Designing a minibinder for a Bacillales acyltransferase

This site on a Bacillales 1-acyl-sn-glycerol-3-phosphate acyltransferase posed a problem of mixed chemistry. Oily leucines, isoleucines and phenylalanines lay beside positively charged lysines and arginines, and a 79-residue binder had to accommodate both.

Target sequence: MSLLRTVWWFIFFFGYLLYSLPTLKKLKKLPHTLTEEEKREITHRLPKNWAKNLVQLTRTKVSVSGEDNIPPGPVLLVSNHQGNFDVPILLGYINKPFGFISKIEVKKIPLISRWMEVMECVFLDRTDRRKAIMSIRDGVEKMKAGNSIVLFPEGTRSKGSKMNEFKTGGLRLAIDSKVPIVPIKISGSYVIMEKSKWGFQPGNVSVVIGEPITLPEGKIDSKELAVQLQNVIEQLK

Starting binder: MLLMKTMEYIRRMRAINDDNDDEDYEEEVLMRRLDILEEIRQWLRRDGGGGGDEDANDIILTIALFIVMMHKVLKAHLQ

A model of the two together, with the target as the first chain:
Amino acid sequence: MSLLRTVWWFIFFFGYLLYSLPTLKKLKKLPHTLTEEEKREITHRLPKNWAKNLVQLTRTKVSVSGEDNIPPGPVLLVSNHQGNFDVPILLGYINKPFGFISKIEVKKIPLISRWMEVMECVFLDRTDRRKAIMSIRDGVEKMKAGNSIVLFPEGTRSKGSKMNEFKTGGLRLAIDSKVPIVPIKISGSYVIMEKSKWGFQPGNVSVVIGEPITLPEGKIDSKELAVQLQNVIEQLK
Amino acid sequence: MLLMKTMEYIRRMRAINDDNDDEDYEEEVLMRRLDILEEIRQWLRRDGGGGGDEDANDIILTIALFIVMMHKVLKAHLQ
């Protein structure tokens, strides 16, 4: 990707963030007559547009299938993680408002941290296991209040087509809140940045959304669930 | 480049795990830069004269981060 396109990508990134500040301030004054779901749709409109444009500026093509599988109400979206563009791809191309799990130090980044707070993202403090557990409980309460969350259980980007083993800790979000799990497979996103020596290059990305998984009553083995979810996502076409 | 590292860093923390040893150096560099941002923010709040206008402080910090990022992009291109 040329220097000019790369410079323009960053101009858009920061320019849109500065442009977003009046909207961010208006979100504190949304009419009380709006339902919480309506407020979520309004809140996520600008972040969705920002993310979609960041992907489109790389000349990446994104196809989404199975979006009708996403039920109404709060869900845990569980996705494999191939590359840095996975978040803007999901945020820009899936029509479900959702928050992310992020490290607490992200609160230091101007404007982005404020947007992540209004989007009901979870900030994870990993310096203390007790604090990490409380952050997950905060996420569970946000989901009980009607918010959806995306989880990348691999913990790190695969940087290729082969998935890493799923971790179990984040699955507590669905287990404790009793929300459905929506499996998602992202394919081809690692091409955009991770395979590029300099800047960004065009990718062809597939996002496949599987059928929702409703968790059974009673105790749930989180390791068994992680293996089940990895198998389901691997087989999504 | 710095912002891309920051976005990558944020994405790694989306899942609860403890396997990030291979990226410890890049993570440490990123954390140091975030600490510098916080020091500048505190200066703006109490010592720099701008006072408690957090919107203005966020604009200043965002523009400063953009300038730093563009310098790094241009420097990387010339190499």

The binder's second helix ran past target K103, K108 and R157, while its third covered the nonpolar surface around target F10, F14 and L18. All structures here were computed, and all binding outcomes were predictions rather than measurements.

1. The first mutant combined E38F and L61Y, and the predicted result was a large setback. In the starting binder, E38 on helix 2 had rested against target K108, and L61 on helix 3 against target P110. The two aromatic rings may have been too bulky, but no reliable complex emerged to show it.

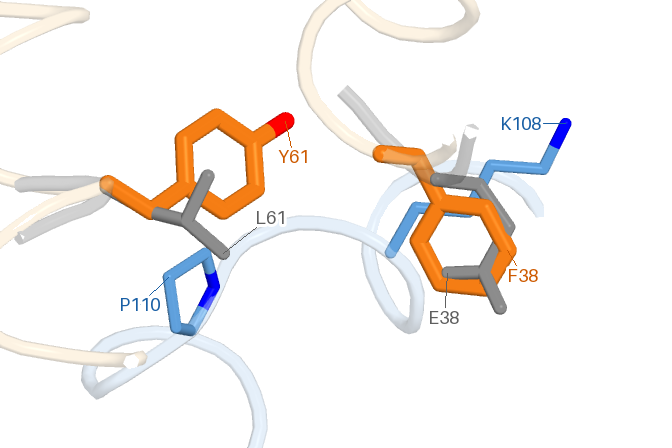
E38F and L61Y near target K108 and P110, with old side chains in gray, new ones in orange and target residues in blue. Here and below, any dashes link polar atoms that lie close in one sampled model; the text goes by what most predictions agree on, which may be fewer bonds.

2. With D35I and E38A included, the binder was expected to underperform the current lead, still the starting design. A38 stayed against target K108, but I35 only grazed the lysine with which D35 had formed a salt bridge, and the binder shifted. Removing two acids beside a positive charge was a plausible cause.

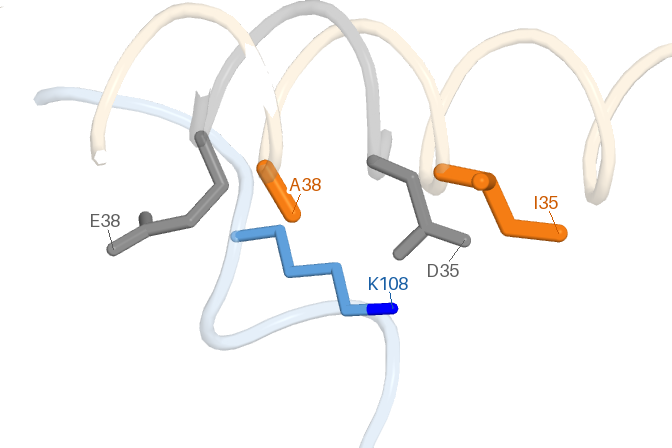
D35I and E38A beside target K108.

3. After R41V, the binder was predicted to bind more loosely. R41 had reached from helix 2 to hydrogen-bond with the backbone of target K108, and the mutant could not be placed with confidence. Valine is short, nonpolar and a poor helix former, so the cost may have gone beyond that one bond.

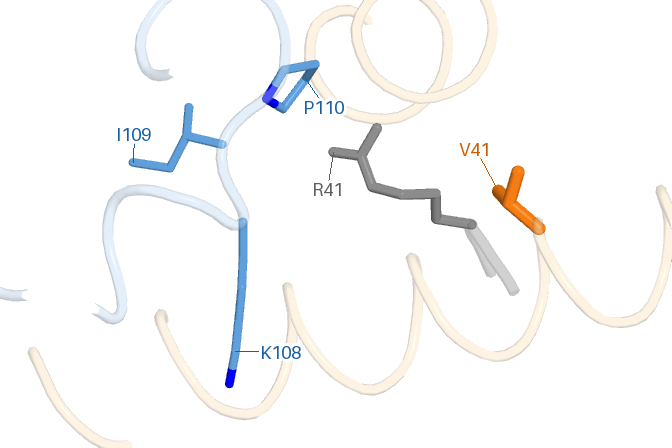
R41V laid onto the earlier design's pose, with target K108, I109 and P110.

4. The E27F mutant's modelled binding paralleled that of the current lead. On helix 2, a salt bridge to target K103 gave way to a ring lying against the same lysine, and the pose moved. Packing may have compensated for the lost charge pair, but the mutation was not kept.

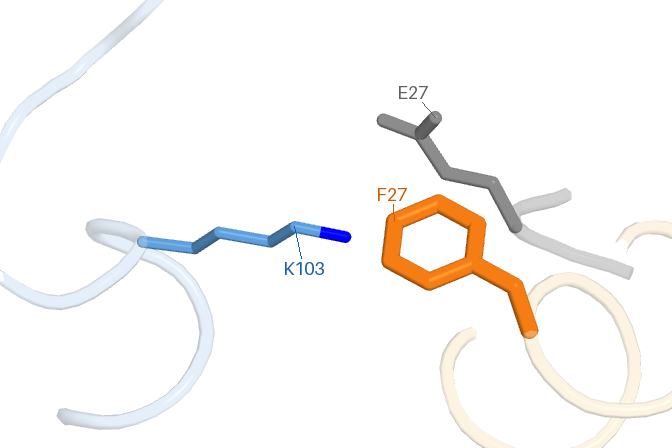
E27F beside target K103.

5. D58S made for a poorer predicted binder. On helix 3, D58 had touched target P110 and L111 while pairing with target R114. Serine is smaller and uncharged, which probably weakened this anchor, although no dependable pose was available to inspect.

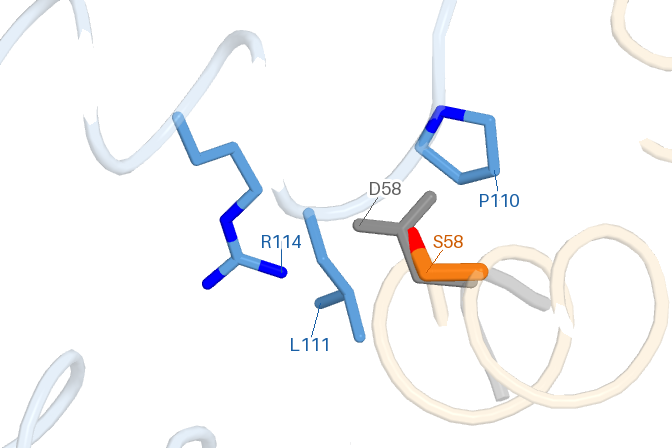
D58S with target P110, L111 and R114.

6. For R11N with L37H, the computed verdict was a setback. Binder R11 on helix 1 had made no steady target contact, and L37 on helix 2 had only brushed target K108 and P110. The mutant's placement was uncertain, and those sparse contacts did not explain the loss.

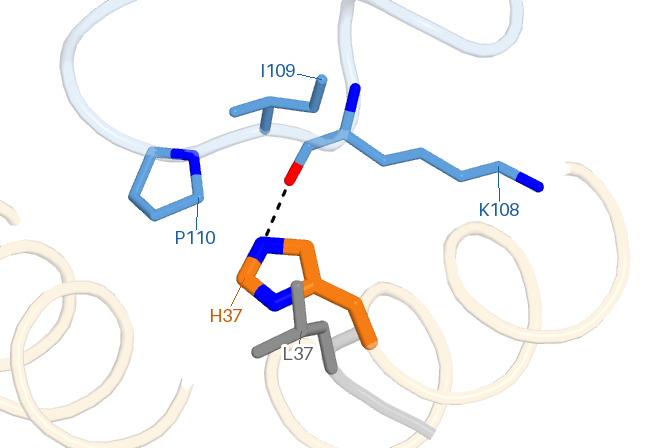
L37H near target K108, I109 and P110.

7. With E26Q in place, the binder was predicted to outbind the current lead by a wide margin. Neither side chain at this helix 2 position made steady contact with the target. The pose shifted, bringing binder L37 onto target P110 while binder E38 and M70 left target K108 and V7, respectively. The benefit of removing the charge therefore seemed indirect. This mutant became the current lead.

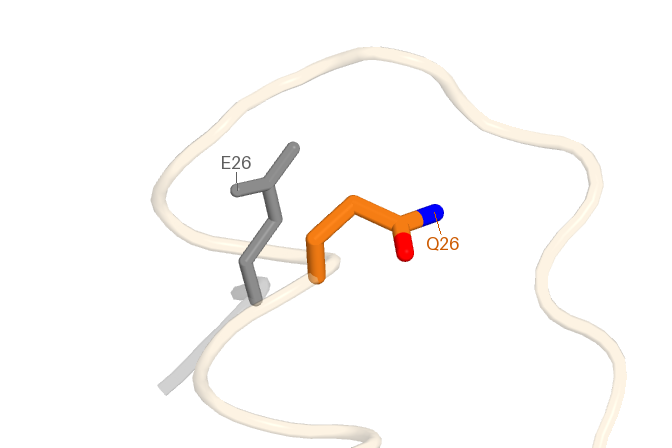
E26Q, with no target residue close enough to draw.

8. After R41M and D55L, predicted binding was far looser, with no trustworthy pose. Binder R41 had bonded to the backbone of target K108, while D55 on helix 3 had lain against target L21 and K25 and formed salt bridges with K25 and R114. Nonpolar replacements could supply none of those polar links, though their separate costs were unknown.

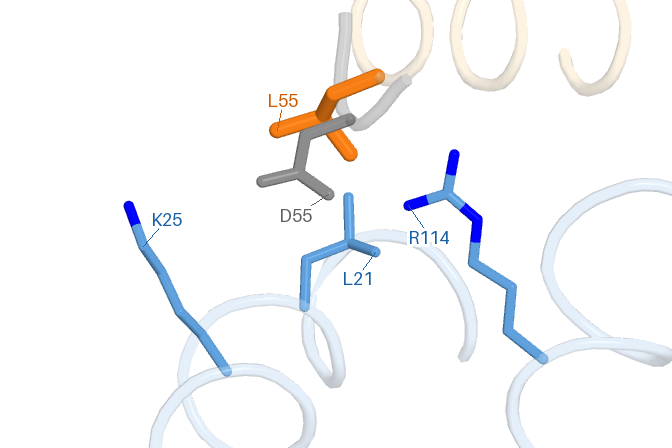
D55L with target L21, K25 and R114.

9. The mutant carrying L61V and I63Y, both on helix 3, fell far short of the current lead in modelled binding. V61 still met target P110, while Y63 lacked even the light touch I63 had made on target L18. Binder L37 also lost target P110, and binder T62 lost target L111, suggesting that the pair disturbed packing around this target loop.

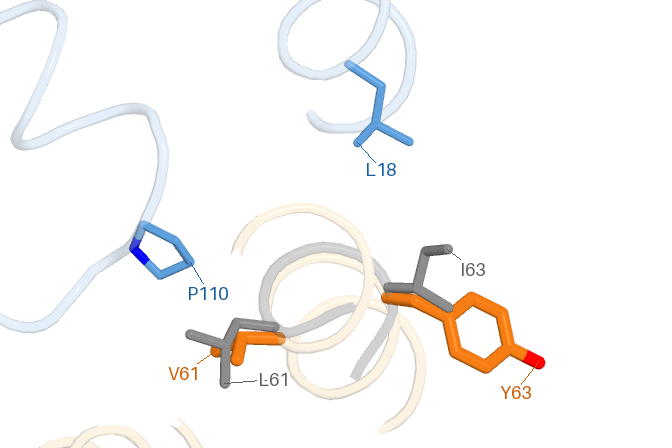
L61V and I63Y with target L18 and P110.

10. E23K with L34M, both on helix 2, gave a poorer predicted binder. E23 had formed salt bridges with target R157 and K159, whereas K23 held no steady contact, plausibly because like charges repel. M34 kept leucine's contact with target K108 but not I109, and binder L37 came off target P110. Either mutation could have contributed.

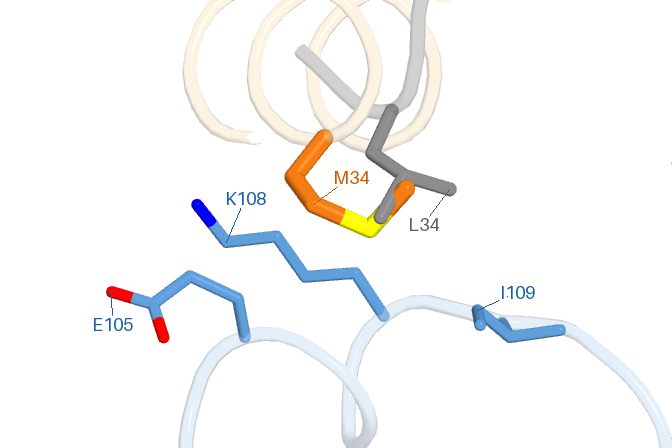
L34M near target E105, K108 and I109.

11. For M31F with G49P, the prediction was an improvement. On helix 2, M31 had touched only target E105, while the broader F31 covered target K103 as well. Binder E27 also gained packing against target K103, and binder M70 against target V7. Position 49 made no steady target contact, though proline may have stiffened its loop. Credit could not be divided, and both mutations joined the current lead.

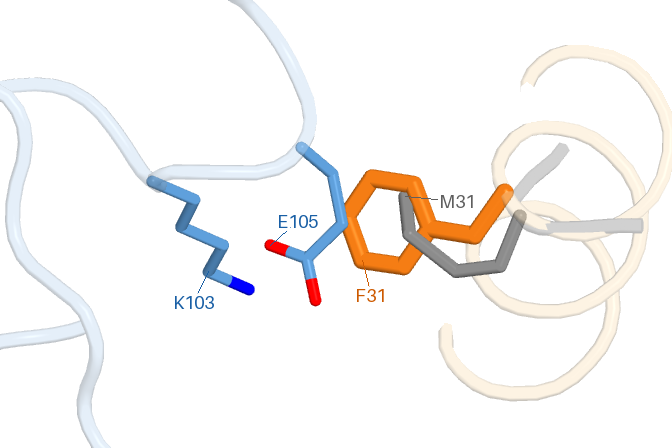
M31F with target K103 and E105.

12. Carrying E27D and D35Q, the binder was expected to trail the current lead. The shorter D27 kept the salt bridge to target K103 but no longer packed against it, and Q35 replaced the salt bridge to target K108 with a hydrogen bond. Binder F31 and L37 lost target K103 and P110, respectively. New contacts from binder L34 to target E105 and binder M69 to target F10 apparently did not compensate.

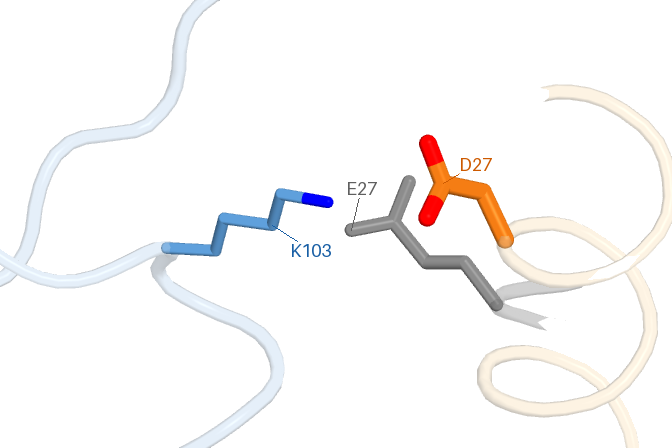
E27D beside target K103.

13. After R14I and I40L, the binder was predicted to hold more tightly, and both were carried forward. These positions, on helices 1 and 2, had no steady target contact before or after, so the interface offered no explanation. Better packing within the binder was one possibility.

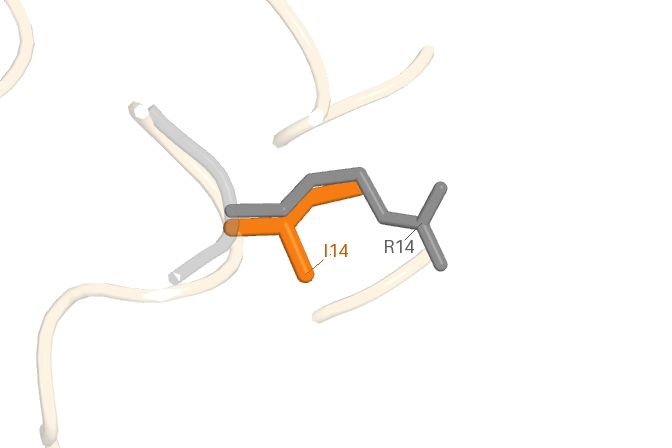
R14I, with no target residue near enough to show.

14. The R41Q mutant's computed binding roughly matched the current lead's. Glutamine lost the hydrogen bond to the backbone of target K108, but binder E38 settled against that lysine and formed a salt bridge. One interaction may have offset the other. The current lead kept R41.

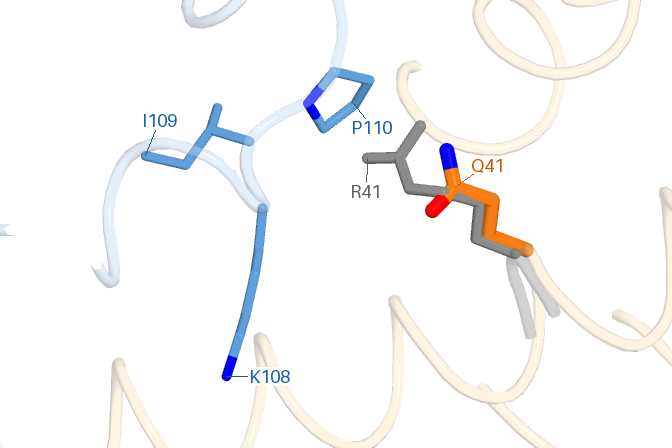
R41Q near target K108, I109 and P110.

15. E27V with D58L produced a far poorer predicted binder. V27 gave up the salt bridge to target K103 and offered no steady contact in return. L58 still touched target P110 and L111 but could not pair with target R114, which also lost its bridge to binder D55. Losing charge pairs on two helices probably accounted for the large drop.

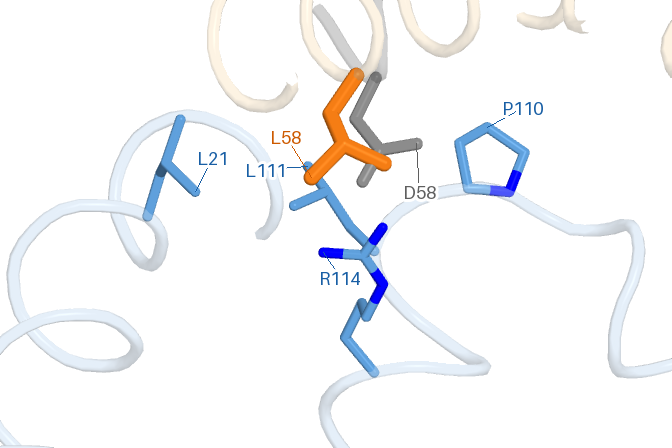
D58L with target L21, P110, L111 and R114.

16. For D58L with L61G, the modelled result was a setback. L58 lay against target P110, L111 and R114, but both salt bridges to that arginine again disappeared. G61 scarcely reached target P110, and binder R41 lost its backbone bond to target K108. Nonpolar contact seemed a poor substitute for the acid, although glycine may also have loosened helix 3.

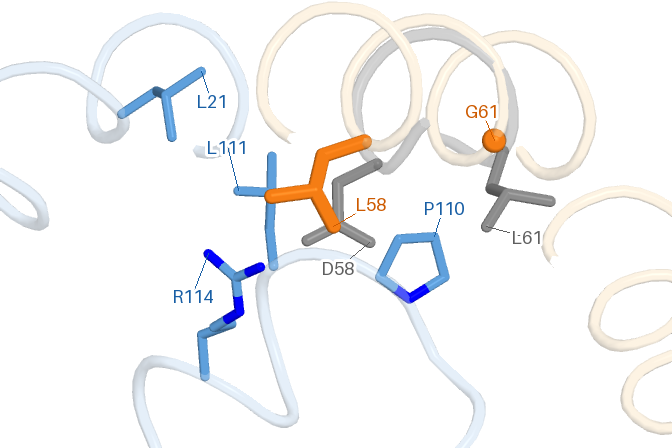
D58L and L61G with target L21, P110, L111 and R114.

The best design overall was mutant 13, which carried R14I, E26Q, M31F, I40L and G49P and was predicted to bind far better than the start.

Final binder: MLLMKTMEYIRRMIAINDDNDDEDYQEEVLFRRLDILEELRQWLRRDGPGGGDEDANDIILTIALFIVMMHKVLKAHLQ

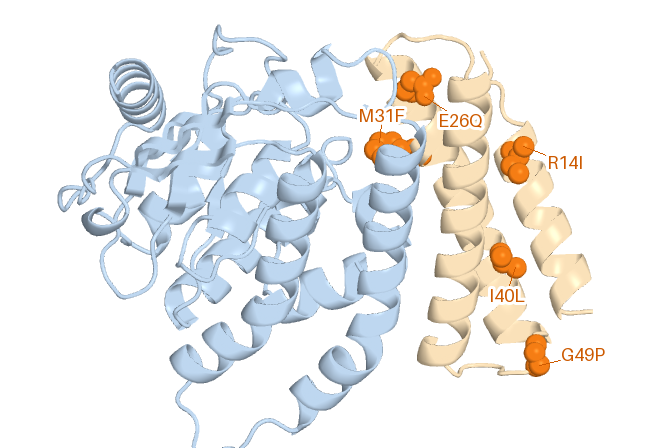
The final complex, with the target in pale blue, the binder in pale orange and side chains that differ from the start as orange spheres.

The predictions favored acids facing the target's positive charges: binder D55 and D58 at target R114, with D55 also reaching target K25, binder D35 at target K108, and binder E23 at target R157. Every mutant that removed one of these fared worse, although only D58 was changed alone. Binder positions 27 and 41 were more tolerant, accepting phenylalanine and glutamine, respectively.

The favored nonpolar contacts were an aromatic ring at binder position 31 over target K103 and E105, and leucines at binder positions 34, 37 and 61 around target I109 and P110. Binder I59, T62, L65, F66, M69, M70 and V73 covered the target's oily helical face, though none was varied. Away from direct contact, the predictions preferred neutral glutamine at binder position 26, and I14 together with L40. They argued against valine at binder position 41 and against combinations that resized L61, reversed the charge of E23 or traded the acids facing target R114 for nonpolar side chains.